The target is the addiction module toxin RelE from Bacteroidota.

Target sequence: MRIISVKKFKDFSCGHPDSGRQLNLLVNYLKIENFENLNRVKNFFPYCSILKNNRVVLNICGNKYRAVLKFNFEMHICYVKFIDTHAEYDKINANTI

Starting nanobody, numbered sequentially: QVKLEESGGGLVQAGGSLRLSCAASGSTYTIHLMGWFRQAPGKEREFVADIILIRNKIYYADSVKGRFTIYRDNYKNTVYLQMNSLKPEDTAVYYCNALTLRLNREYWGQGTQVTVSS

Co-folded model of the target and the binder:
């Protein structure tokens, strides 16, 4: 998948160094994996939440952080819509961001 | 569950070499990253090296670049740390670490002592 944008993860890692290893790992796997649909994403991340508009919510560093990814499977693109703490995630609508 | 078992630590003179091994057992198919950390007395645990198992992408701490080499044996679920040109400041307990991206979990070994005499 093409990731738009890895910069969001890098910027967050700078402010939250404990997230760096897991976010870097996630980026490396997202770049190589060829997800055809949401079912393939769910098979790879069994504990993820599937939302409307091809969105997926991942936990990062246990329950400490949330990432929201939006997939365009036809274009092979993964958008990084959100990365922040659990508390900040509770303030947004993950279906629309 | 994943279990990690380190081996290969010991006493060595400055300029010498050691090879550490970390064997993973249990649900090893869930492991996406293996790596090494170390902790000297009175200091915080510090990163040494990582290997991301997809395409073997490798990262080193600046303090060990050119002296340490991480590599793996896919058939034995084992990761190695070859430590060359050892210095007294490399003296620490070395810990194996594994991350599971699918399960969002982190695992630690028990540690192996490396002592470098001057």
């Amino acid at each position: 998948m093409r990731i738009i944008s890895v910069k969001k993860f890098k910027d967050f890692s700078c402010g939250h160094p404990d997230s760096g290893r897991q976010l870097n790992l996630l980026v490396n796997y997202l770049k190589i994996e060829n997800f055809e649909n949401l079912n393939r994403v769910k098979n790879f991340f069994p504990y993820c939440s599937i939302l409307k508009n091809n969105r997926v919510v991942l936990n990062i560093c246990g329950n400490k952080y949330r990432a929201v990814l939006k997939f365009n499977f036809e274009m092979h693109i993964c958008y990084v819509k959100f990365i922040d703490t659990h508390a900040e995630y509770d303030k947004i609508n993950a279906n629309t961001i | 569950q994943v279990k990690l078992e380190e081996s290969g630590g010991g006493l060595v003179q400055a300029g010498g070499s050691l090879r550490l091994s970390c064997a993973a057992s249990g649900s090893t198919y869930t492991i996406h990253l293996m790596g090494w950390f170390r902790q000297a007395p009175g200091k915080e645990r510090e990163f040494v090296a990582d290997i991301i198992l997809i395409r073997n992408k490798i990262y080193y701490a600046d303090s060990v670049k050119g002296r340490f080499t991480i590599y793996r044996d896919n058939y034995k679920n084992t990761v190695y740390l070859q430590m060359n040109s050892l210095k007294p400041e490399d003296t620490a307990v070395y810990y194996c670490n594994a991350l599971t991206l699918r399960l969002n979990r982190e695992y630690w070994g028990q540690g192996t002592q490396v002592t470098v005499s001057s």

All structures and outcomes here were computed, and none was confirmed by experiment.

Round 1 tried R55W, L101M and R102T on the binder. R55 had touched target I32, L101 lay against target L25, L26, Y29 and F45, and R102 hydrogen-bonded to the target backbone at N43 and F44. Predicted affinity went down. M101 lost target Y29, T102 lost the backbone bonds, and although W55 reached target Y29, neighbouring binder I54 lost its bond there. Any of these could have mattered.

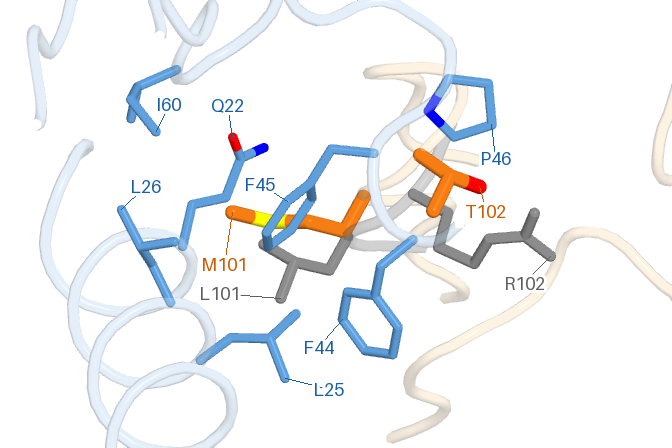
L101M and R102T near target L25, L26, F44 and P46, with old side chains gray, new ones orange and target residues blue. Throughout, dashed lines are the polar contacts of just the one model drawn; some don't hold up in repeat predictions, and the text doesn't count them.

Round 2 tried H32N in CDR1 with L99M and L103R in CDR3. H32 had touched target L25 and Y29, L99 target R21 and L25, and L103 target Y47. Against the starting design, the trio likely won on predicted binding, becoming the incumbent. N32 added hydrogen bonds to target Y29 and M99 reached target Q22, while R103 only grazed Y47. The compact amide and longer methionine plausibly fitted the target helix better.

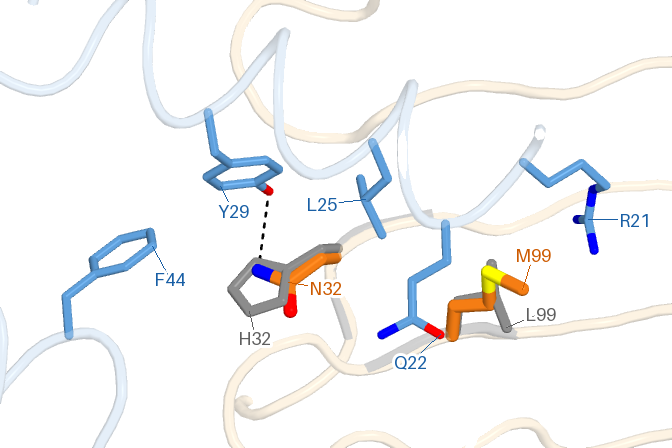
L99M and H32N with target R21, Q22, L25 and Y29.

Round 3 made T100S and R102A. T100 had no lasting contact, while R102 bonded to the backbone of target N43 and touched P46. The change seemed to help predicted binding and was kept. S100 stayed clear and A102 merely brushed the target, so the contacts don't explain the gain.

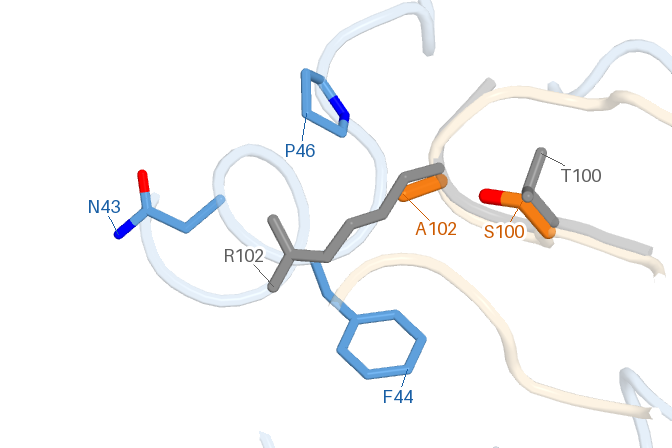
R102A and T100S with target N43, F44 and P46.

Round 4 paired L53K with E106I. L53 had grazed target Y29, and E106 formed a salt bridge with target R21. The way I see it, this was a large loss for predicted binding. K53 still grazed Y29, but I106 made no lasting contact. Removing an acid beside the arginine was a plausible cause, though the added lysine may have contributed.

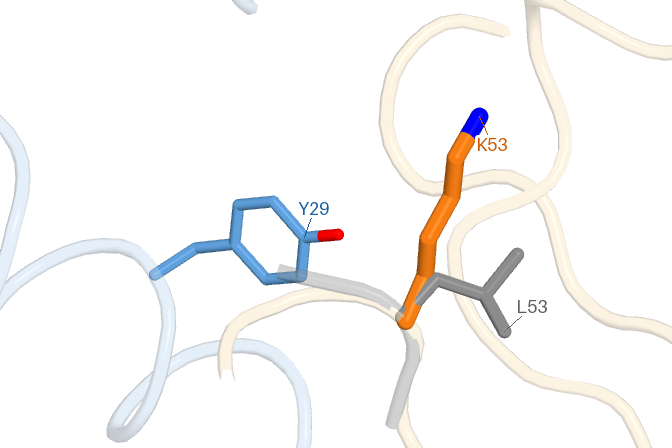
L53K beside target Y29.

Round 5 tried I52V and A102L. I52 had rested against target L25, N28 and Y29, while A102 skimmed target F44, P46 and Y47. Following these mutations, the complex showed impaired binding in the model. V52 kept the same partners and L102 met target P46. Valine may have filled the space less snugly, but the contacts gave no clear reason.

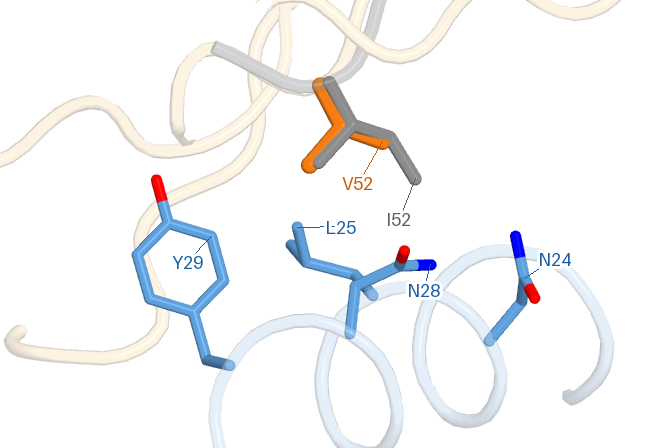
I52V with target N24, L25, N28 and Y29.

Round 6 combined L53I, I54Q, Y59M and N97G. L53 had grazed target Y29, while I54 bonded to it through the backbone and touched target I32. Y59 and N97 hydrogen-bonded to target N24 and R21, respectively. Predicted affinity fell sharply. All those bonds vanished, as did the salt bridge from binder E106, so the damage was probably shared.

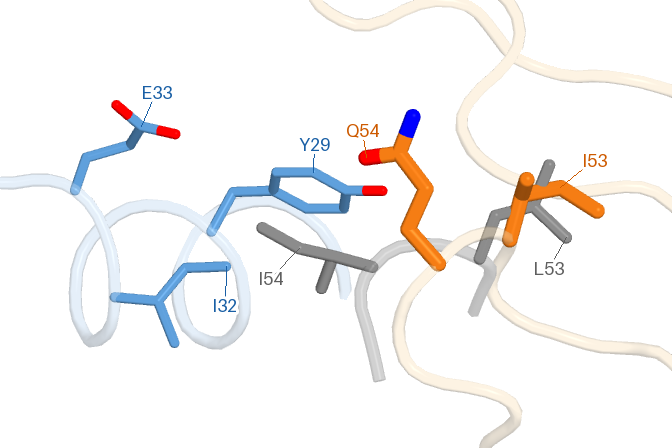
I54Q and L53I near target Y29, I32 and E33.

Round 7 made Y29F, L53F, A102R and R103L. The binder's Y29 had no lasting contact, L53 and A102 only brushed the target, and R103 by then hydrogen-bonded to target Y47. Against the incumbent, the set likely tied on predicted binding and was not kept. R102 touched target P46 and L103 lost the bond, suggesting that these peripheral contacts mattered little or offset each other.

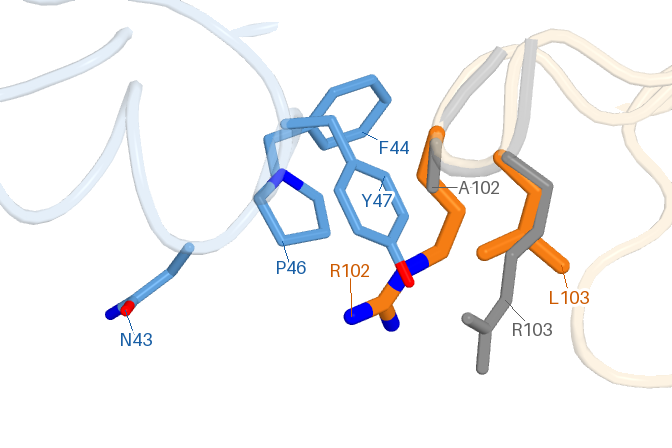
A102R and R103L near target F44, P46 and Y47.

Round 8 tried Y29S, T30I, R55N and N56D. Of these binder residues, only R55 had a steady partner, target I32. The change seemed to help predicted binding and gave a new incumbent. N55 kept I32 and added a hydrogen bond to target N28, while binder N104 gained one to the backbone of target C61. Amide pairing with N28 was a likely contributor, though it was never tested alone.

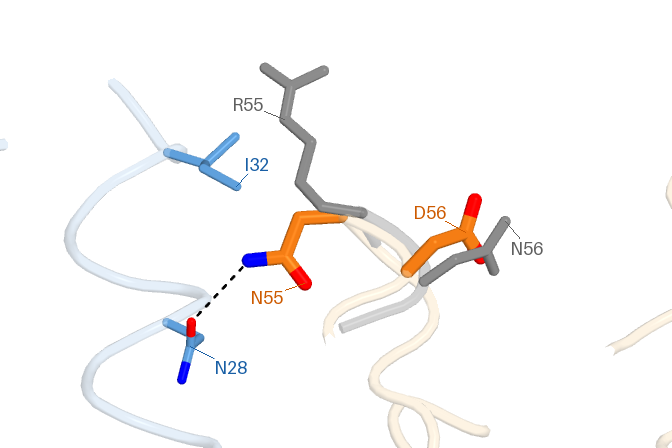
R55N and N56D with target N28 and I32.

Round 9 paired L33F with N104I. L33 had touched target L25, and N104 hydrogen-bonded to target Q22 and the backbone of C61 and G62. I read this as a large loss for predicted binding. The model could no longer place the binder reliably. Isoleucine cannot make side-chain hydrogen bonds, and phenylalanine may have crowded target L25.

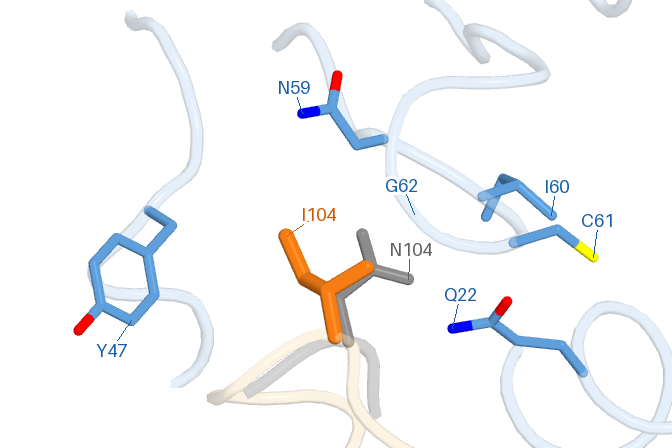
N104I with target Q22, C61 and G62.

Round 10 tried L53Q and E106D, replacing a glancing contact with target Y29 and the salt bridge to target R21. Afterwards the complex showed essentially unchanged binding in the model, and the incumbent stayed. The shorter D106 hardly reached R21. Set beside round 4, this suggested that nearby negative charge might suffice, or that K53 had been the problem there.

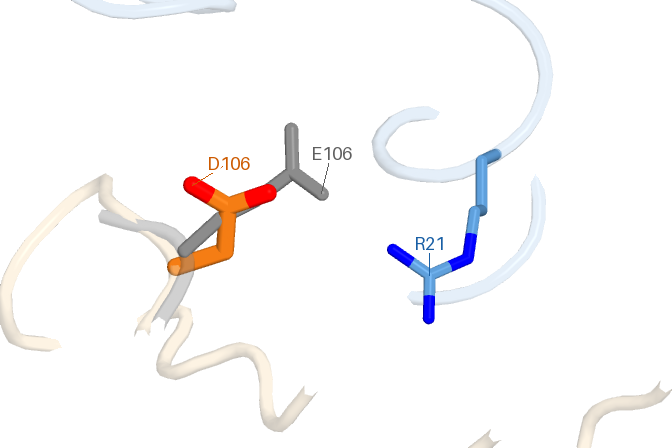
E106D beside target R21.

Round 11 combined I31H, I54K and N97L. I31 had brushed target Y29, I54 contacted target Y29 and I32, and N97 bonded to target R21. Predicted affinity dropped steeply. K54 kept its contacts and gained a salt bridge to target E33, but L97 lost R21 and bonds from binder N55, Y59 and N104 were disturbed. As in round 6, removing a polar partner of R21 may have been costly.

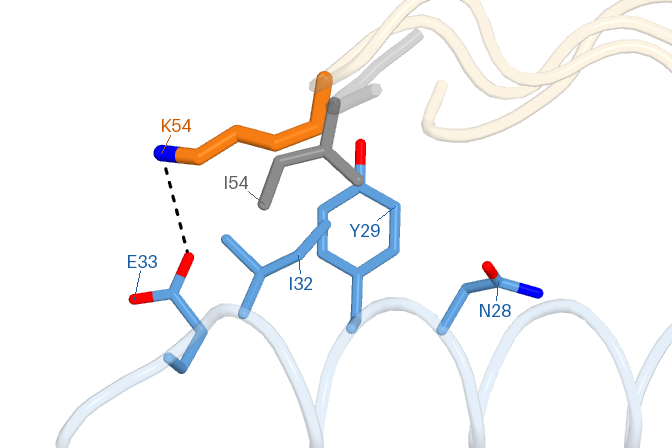
I54K with target Y29, I32 and E33.

Round 12 made Y59V and L101I. Y59 had bonded to target N24, and L101 nestled against target L25, L26 and Y29. Against the incumbent, the pair likely lost on predicted binding. V59 could not make the bond, I101 traded target L26 for F44 and F45, and binder N104 lost its bonds to the target backbone. The differently branched isoleucine may have shifted CDR3.

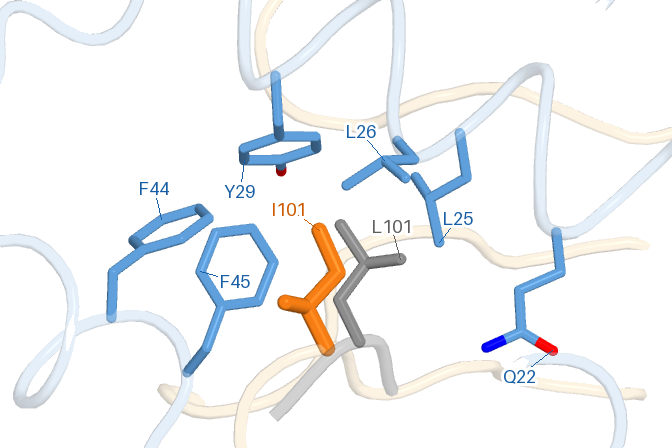
L101I among target L25, L26, Y29, F44 and F45.

Round 13 tried M99I, A102K and N104D. M99 had spanned target R21, Q22 and L25, A102 skimmed the loop around target P46, and N104 bonded to target Q22, C61 and G62. The change seemed to hurt predicted binding. I99 retained only L25, K102 touched P46, and D104 lay against target Y47 without its former bonds. Aspartate lacks the amide's hydrogen-bond donor, which may have mattered.

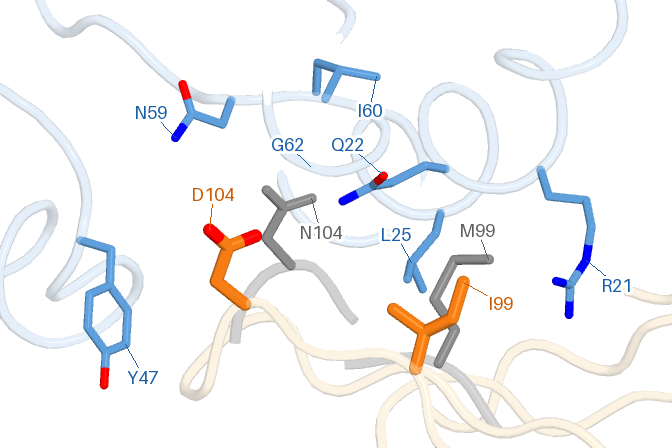
N104D and M99I near target R21, Q22, L25, Y47 and G62.

Round 14 paired I52L with L101G. Both old residues had touched target L25 and Y29. To my eye, this was a large loss for predicted binding. No dependable bound arrangement emerged. Glycine presumably left a hole in the hydrophobic centre, although L52 may also have fitted poorly.

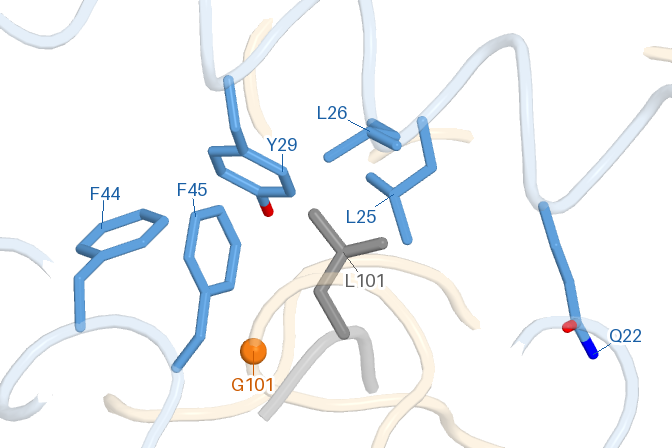
L101G with target L25, L26 and Y29.

Round 15 tried N55Y and Y59F, whose old side chains had bonded to target N28 and N24, respectively. Following these mutations, the complex showed greatly impaired binding in the model. Y55 reached target Y29 and E33, but both original bonds disappeared, and binder N32 and I54 lost backbone bonds to target Y29. As with W55, a bulky ring seemed to displace its neighbours.

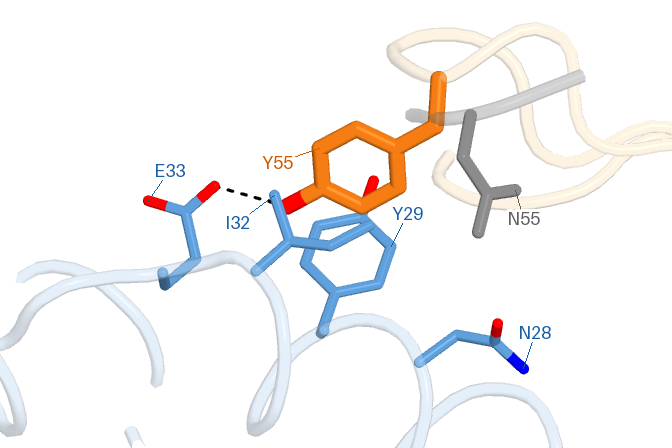
N55Y with target N28, Y29, I32 and E33.

Round 16 combined Y59Q, A102I and N104W. Y59 had bonded to target N24, A102 brushed target P46, and N104 bonded to target Q22, C61 and G62. Predicted affinity was far lower. Q59 only grazed N24, I102 touched P46, and W104 leaned on target Q22 and I60. The added packing apparently could not replace the lost hydrogen bonds.

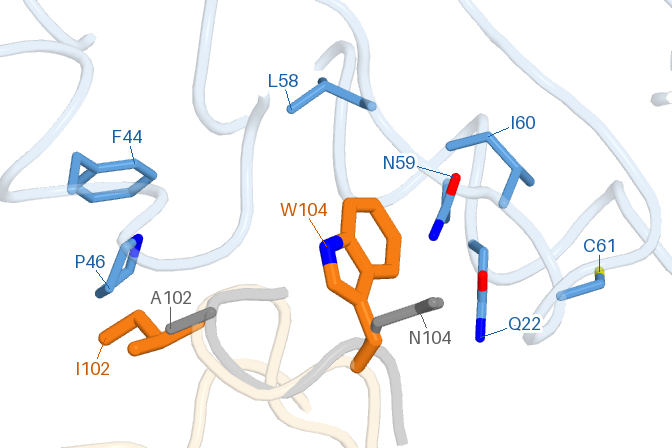
N104W and A102I near target Q22, P46, I60 and C61.

The best design came from round 8 and was predicted to bind far better than the start. It carried Y29S, T30I, H32N, R55N, N56D, L99M, T100S, R102A and L103R.

Final sequence: QVKLEESGGGLVQAGGSLRLSCAASGSTSIINLMGWFRQAPGKEREFVADIILINDKIYYADSVKGRFTIYRDNYKNTVYLQMNSLKPEDTAVYYCNAMSLARNREYWGQGTQVTVSS

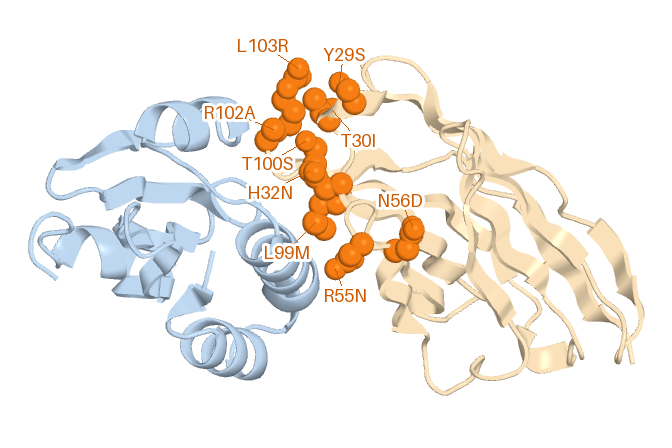
The final complex, with the target pale blue, the binder pale orange and side chains that differ from the start as orange spheres.

The predictions favor covering target L25, L26, Y29 and I32 with aliphatic side chains, here binder L33, I52, I54, M99 and L101. Around target R21 they favor binder F37, the amide of N97, and acids at 50 and 106, although F37 and D50 were never varied. Hydrogen bonds complete the interface: binder N32 to target Y29, N55 to target N28, Y59 to target N24, and N104 to target Q22 and the C61–G62 backbone.

Binder positions 53, 102 and 103 looked more forgiving. The predictions argue against large aromatics at 55, shrinking or reshaping the hydrophobic centre, and replacing Y59, N97 or N104. Since every round changed several residues, these preferences remain inferences.